# Editing a nanobody against a Solirubrobacter oxidase-domain protein

The target is a pyridoxamine 5'-phosphate oxidase N-terminal domain-containing protein from Solirubrobacter.

Target sequence: MTSLRDLADESFVSLTTFRRSGEGVPTTVWVTADPDGDGLVVMTIDGSGKVKRVRGNPRVTLRPCGRLGKVDDDAPTVEATARVGAFTDRIEQAFKDAYGAEYHVIRGVERLTSDKQRVALHLTAA

Starting nanobody (VHH): EVQLQASGGGLVQPGGSLRLSCAASGITYRINVMSWYRQAPGKQREVVATITNSGRTNYQDSVEGRFTISRDMAKNTVYLQMNSLKPEDTAVYFCNAVNLEDYPLNYWGQGTQVTVSS

The site combines a helical stretch of the target, including the hydrophobic V105, I106, V109 and L112, with neighbouring strands and loops. In the starting design, the binder's CDR2 meets target L112 and T113, its CDR1 reaches target L68 and V109, and its CDR3 spans from the helix to target loop residues W30 and R67. Numbering is sequential along each chain and follows no antibody scheme.

All structures here are computed, and every effect on binding is a judgement drawn from a modelled interface, with nothing measured. Each design is built on and compared with the best so far, called the reference, which is initially the starting nanobody.

## N96→K

The binder's N96, at the base of CDR3, only grazes target V105 and V109. With lysine there, the design underperforms in silico and is set aside. No reliable pose emerges, so the cause is uncertain, though a long, charged side chain may sit poorly beside two valines.

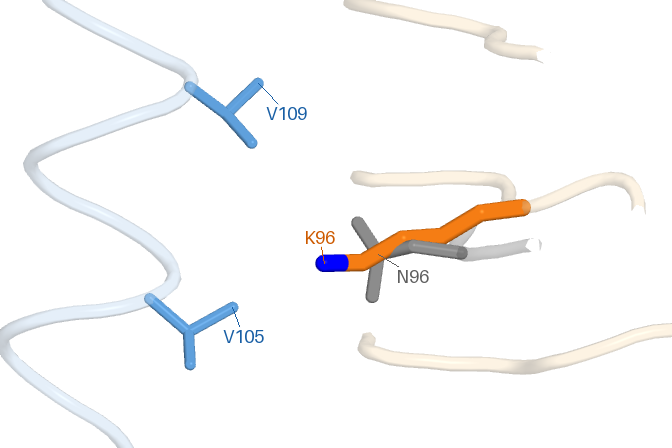
N96→K near target V105 and V109, with the old side chain in gray, the new one in orange and target residues in blue. Throughout, dashed lines are the polar contacts of just the one model drawn; the description keeps to bonds found in a majority of the models.

## L100→K and Y103→N

Two CDR3 residues become more polar: L100, which rests against target E110, and Y103, which brushes target T28, V29 and W30. The pair is predicted to be harmful and is dropped. The binder cannot be placed with confidence, so nothing shows the lysine pairing with target E110, and neither edit can be blamed alone.

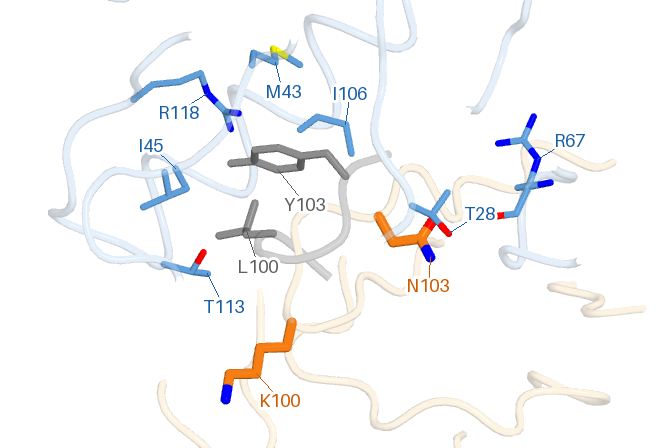
L100→K and Y103→N amid target T28, M43, I45, R67, I106, T113 and R118.

## T52→L and R56→K

In CDR2, T52 lies against target T113, and R56 hydrogen-bonds to that residue's backbone. Changing them to leucine and lysine is predicted to be harmless but no improvement, so the reference stays.

Binder L52 still meets target T113, now joined by binder L100, while K56 only skims target L112. Binder V47 loses its packing with target L112, and N58 its hydrogen bond there. Gains and losses may roughly cancel.

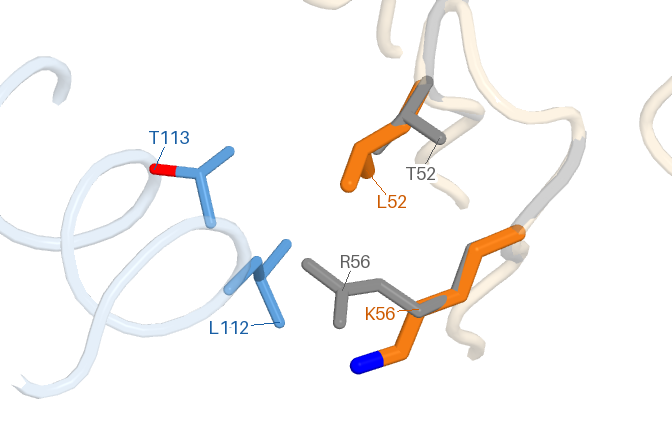
T52→L and R56→K beside target L112 and T113, with the old binder overlaid on the new pose.

## R30→Y

R30, in CDR1, has no consistent partner on the target. Tyrosine in its place comes out ahead in the prediction, and this design becomes the reference. The ring makes only glancing contact with target L68, too little to explain the gain securely. An uncharged aromatic may simply suit a leucine neighbour better than arginine does.

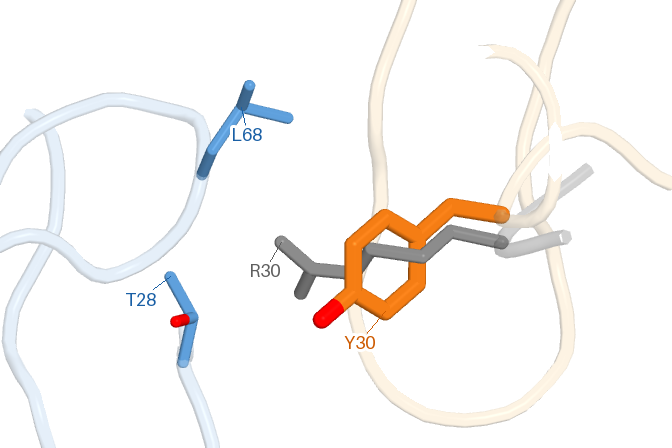
R30→Y with target T28 and L68.

## E101→A

This edit removes the carboxylate of CDR3's E101, a residue in faint contact with target I45. The design is predicted to bind worse, and the glutamate stays. No dependable pose results, and so light a contact does not account for the loss.

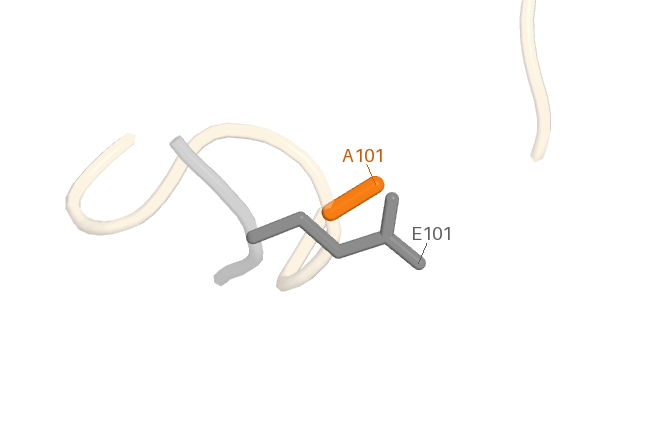
E101→A, with no target residue close enough to be drawn.

## R56→L

Leucine replaces binder R56, which in the current reference just reaches target T113. The design comes out behind in the prediction, with an uncertain pose, and is not kept. Since lysine is tolerated here alongside T52→L, the position may prefer a long, positively charged side chain to a branched hydrocarbon.

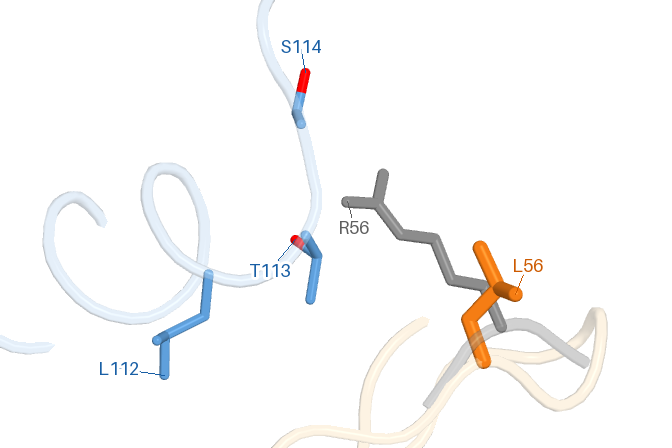
R56→L near target L112, T113 and S114.

## Y103→P and N106→V

Both edits fall in CDR3. In the reference, Y103 leans on target T28, while N106 contacts target E102 and hydrogen-bonds through its own backbone to target R67. The design outperforms the reference in silico and replaces it, carrying both edits forward.

Binder P103 fits against target F12, T28 and V29. Binder V106 keeps the asparagine's contacts and adds target V105 and I106, while contacts around target L112 rearrange. Proline may stiffen the loop, and valine plausibly matches the nonpolar helix face, but their contributions cannot be separated.

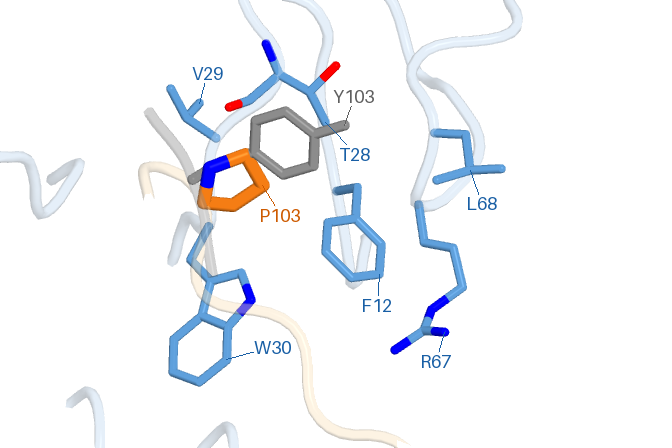
Y103→P among target F12, T28, V29, W30, R67 and L68.

## T50→W

The binder's T50, in CDR2, now sits against target L112. Enlarging it to tryptophan is predicted to be very harmful, and threonine is retained.

The indole reaches target V109 as well as L112, and binder W108 gains a hydrogen bond to target E102. However, binder E1 loses its salt bridge to target R67, and binder N58 and V106 lose packing with target L112 and V105, respectively. The bulky ring probably shifts the whole nanobody.

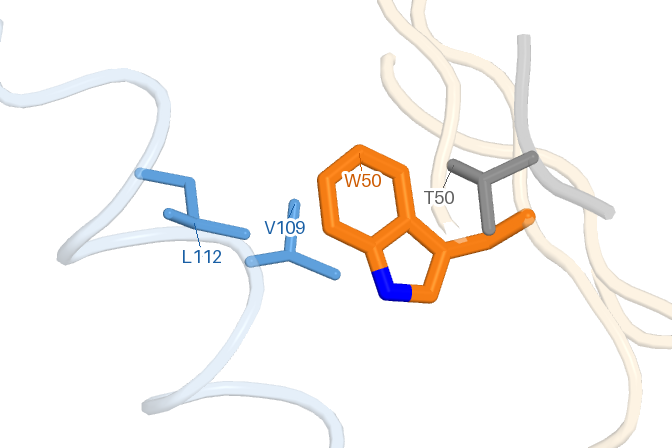
T50→W with target V109 and L112.

## E101→A and P103→Y

In this reference, binder E101 forms a salt bridge with target K116, and P103 covers target F12, T28 and V29. With alanine and tyrosine in their places, the design falls far behind in the prediction and is discarded.

Binder A101 has no steady partner. Y103 keeps target F12 and T28 and hydrogen-bonds to the backbone of target R67, but binder D102 loses packing with target T44. The missing salt bridge likely contributes, consistent with E101→A alone, and losing the proline may add to the cost.

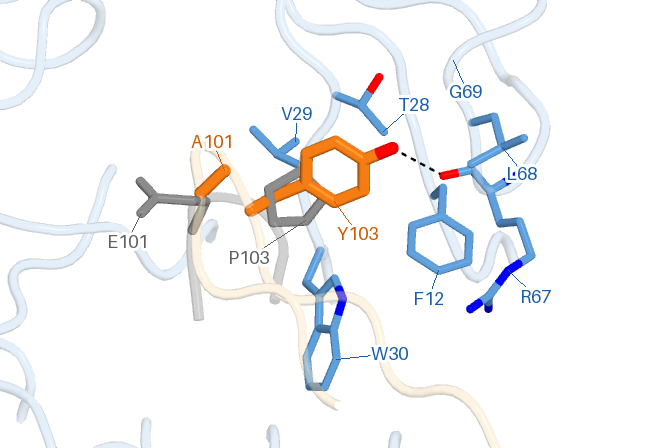
E101→A and P103→Y, with target residues including F12, T28, V29 and R67.

## D102→L

CDR3's D102 hydrogen-bonds to target T44 and the backbone of target I45, and forms a salt bridge with target K50. Leucine here is predicted to bind much worse, so the aspartate remains. Although similarly branched, leucine can make none of these bonds and merely brushes target T28, T44 and K50. It probably leaves a polar pocket unsatisfied.

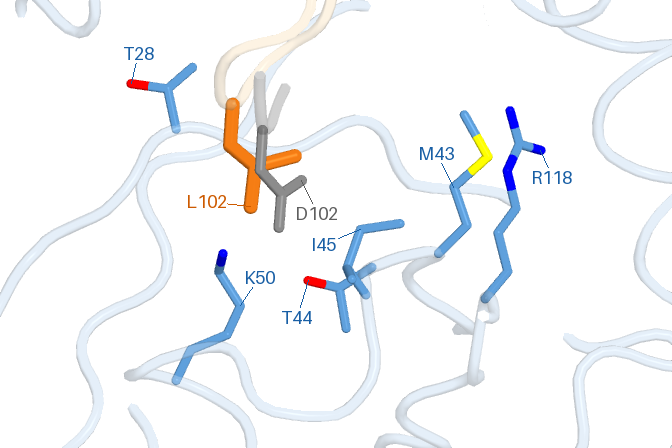
D102→L among target T28, M43, T44, I45, K50 and R118.

## V33→I and L105→R

V33 in CDR1 touches target V109, and L105 in CDR3 lies against target F12 and R67. The design with isoleucine and arginine underperforms by a wide margin in silico, and neither edit is kept.

Binder I33 adds target T113, while R105 contacts target L68 and hydrogen-bonds to the backbone of target R67. It gives up target F12, however, and binder T50 and R56 lose their contacts with target L112. Lost hydrophobic packing or crowding at the helix could be responsible.

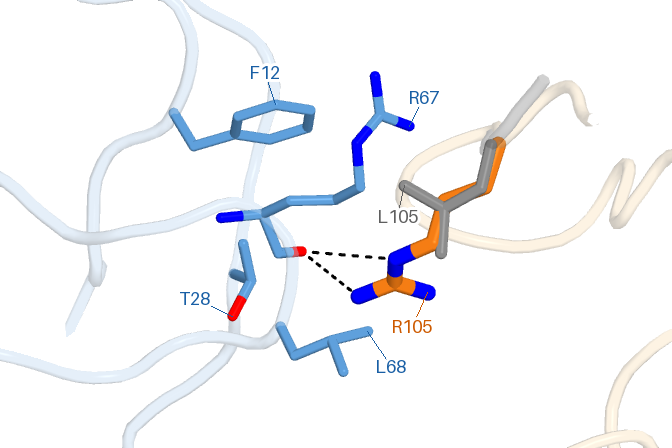
L105→R beside target F12, T28, R67 and L68.

## N96→T

Threonine replaces binder N96, which lightly touches target V105. The edit is predicted to be harmful and is not adopted. T96 has no stable target contact, so the interface explains little. With lysine also disfavored, asparagine may help shape the base of CDR3.

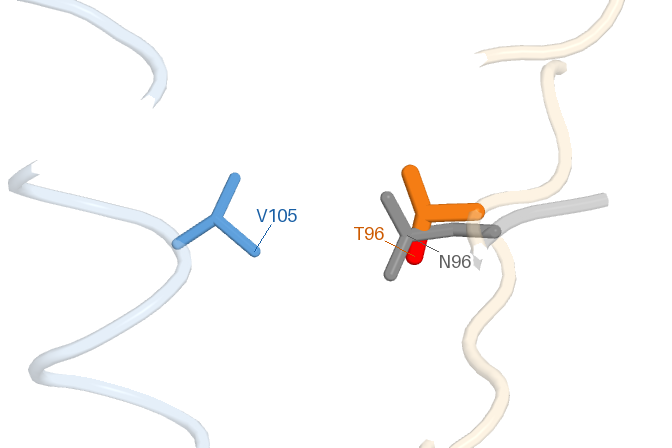
N96→T near target V105.

## N58→L

N58 in CDR2 rests on target L112, and this edit makes it hydrophobic. The design comes out behind in the prediction, leaving the reference unchanged. Binder L58 meets the same target leucine, so the contacts offer no explanation.

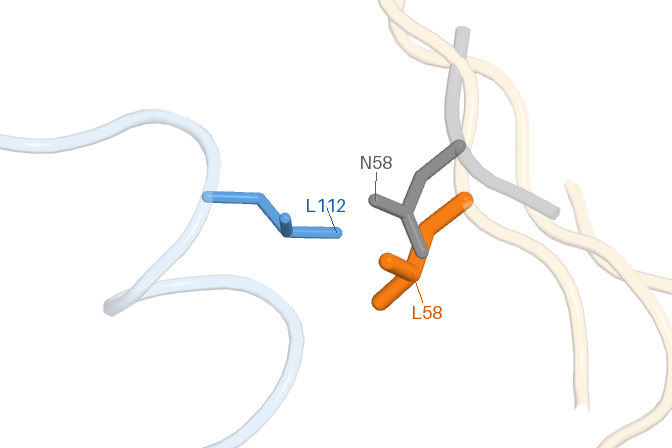
N58→L next to target L112.

## P103→Y and Y107→L

Binder P103, seated on target F12, T28 and V29, returns to tyrosine, while binder Y107, which grazes target R67, becomes leucine. Predicted binding is much worse, and both edits are dropped. There is no trustworthy pose to inspect. Both designs that remove the proline fare badly, which suggests it matters, although each carries a second edit.

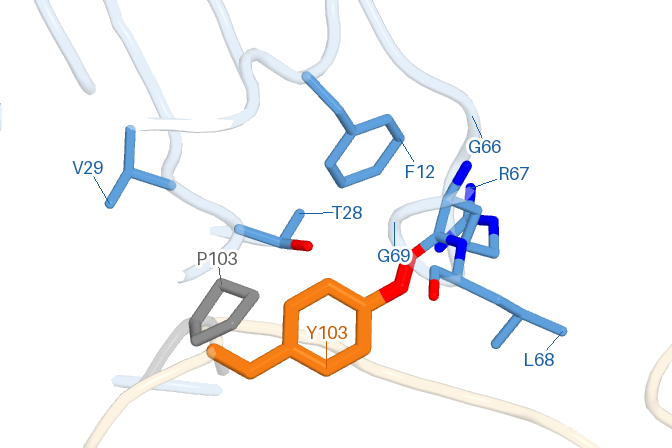
P103→Y with target F12, T28, V29 and G66 through G69.

## V98→A

This edit trims CDR3's V98, which packs against target V109. The design comes out far ahead in the prediction and becomes the reference.

Binder A98 itself only skims target I106. Elsewhere, binder I27 and Y30 settle onto target L68, and R56 moves its hydrogen bond from the backbone of target L112 to that of T113. Binder T50 and D102 lose packing with target L112 and T44, respectively. The smaller side chain may let the surrounding loops seat more comfortably.

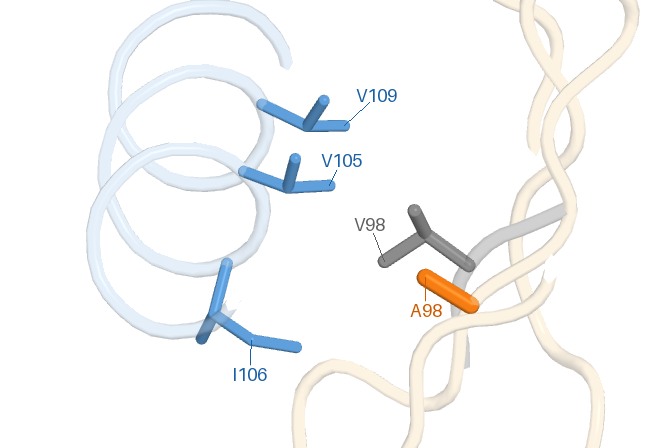
V98→A facing target V105, I106 and V109.

## N58→D

Binder N58, still against target L112, takes on a negative charge with little change in shape. The design strongly underperforms in silico and is set aside.

D58 keeps that contact and forms a salt bridge with target R111, and other binder residues gain packing along the helix. Yet binder I27 and Y30 leave target L68, and R56 loses its bond to target T113. The new charge pair may draw the nanobody into a poorer orientation.

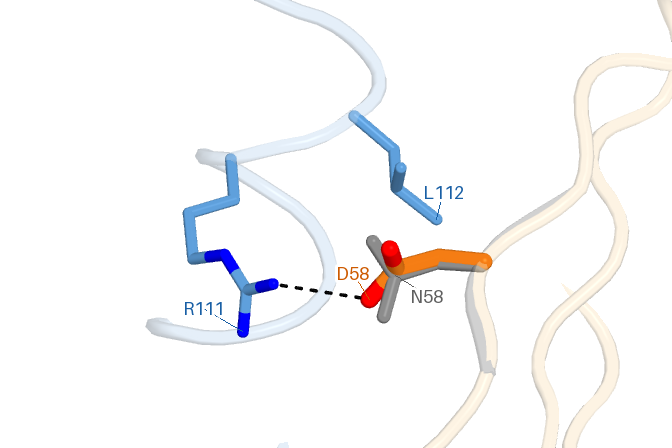
N58→D with target R111 and L112, the old binder overlaid on the new pose.

## D102→E

Binder D102 now touches target V29, hydrogen-bonds to target T44 and pairs with target K50. Lengthening it to glutamate is predicted to weaken binding, so aspartate stays.

The hydrogen bond and salt bridge survive, but binder P103 and L105 lose target F12, and P104 loses target I106. The extra methylene probably displaces the adjoining loop. Taken with D102→L, this suggests that both charge and length matter.

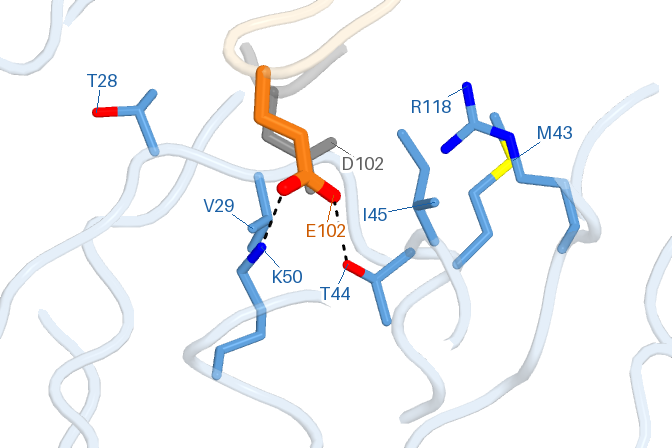
D102→E among target residues including V29, T44, I45 and K50.

## N58→Y

Tyrosine puts an aromatic ring where binder N58 meets target L112. The design comes out level in the prediction, and the reference stands. Y58 keeps the contact, and binder T50 gains one with target T113. Across the variants, position 58 seems to prefer an uncharged side chain with a polar group.

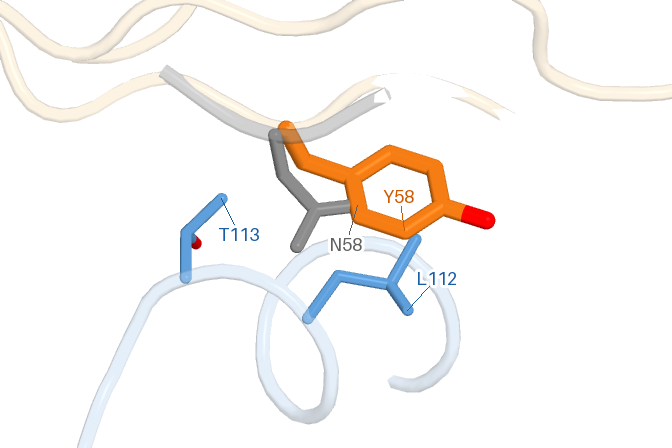
N58→Y beside target L112 and T113.

## R30→Y, V98→A, Y103→P and N106→V together

The best design overall is the reference established by V98→A. It carries these four edits, has a confidently modelled interface, and is predicted to bind far better than the starting nanobody.

Final sequence: EVQLQASGGGLVQPGGSLRLSCAASGITYYINVMSWYRQAPGKQREVVATITNSGRTNYQDSVEGRFTISRDMAKNTVYLQMNSLKPEDTAVYFCNAANLEDPPLVYWGQGTQVTVSS

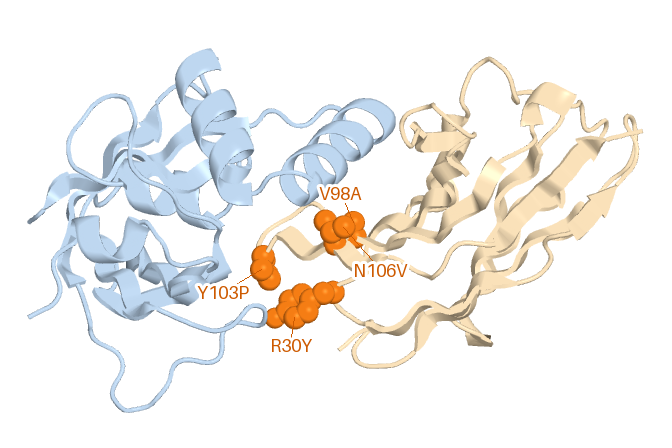
The whole final complex, with the target in pale blue, the binder in pale orange and side chains that differ from the start as orange spheres.

## What the predictions favor

The predictions favor a CDR3 that joins acidic anchors to compact nonpolar packing. Binder D102 supplies a short carboxylate for target T44 and K50, and E101 pairs with target K116. Binder P103, P104 and L105 cover target F12, T28, W30 and R67, while binder L100 and V106 lie along the helix. Support for P103 and V106 comes only from paired edits.

Around this core, the favored binder has a small residue at 98, asparagine at 96 and tyrosine at 30, facing target L68. Near target L112 and T113, it keeps a long, basic side chain at binder position 56 and a neutral polar one at 58.

The predictions argue against tryptophan's bulk at binder position 50, leucine or aspartate at 58, removing either CDR3 acid, and lengthening the one at 102. A new local contact deserves caution when it costs others across the site: here an added salt bridge accompanies a large predicted loss, while trimming a valine brings a large predicted gain.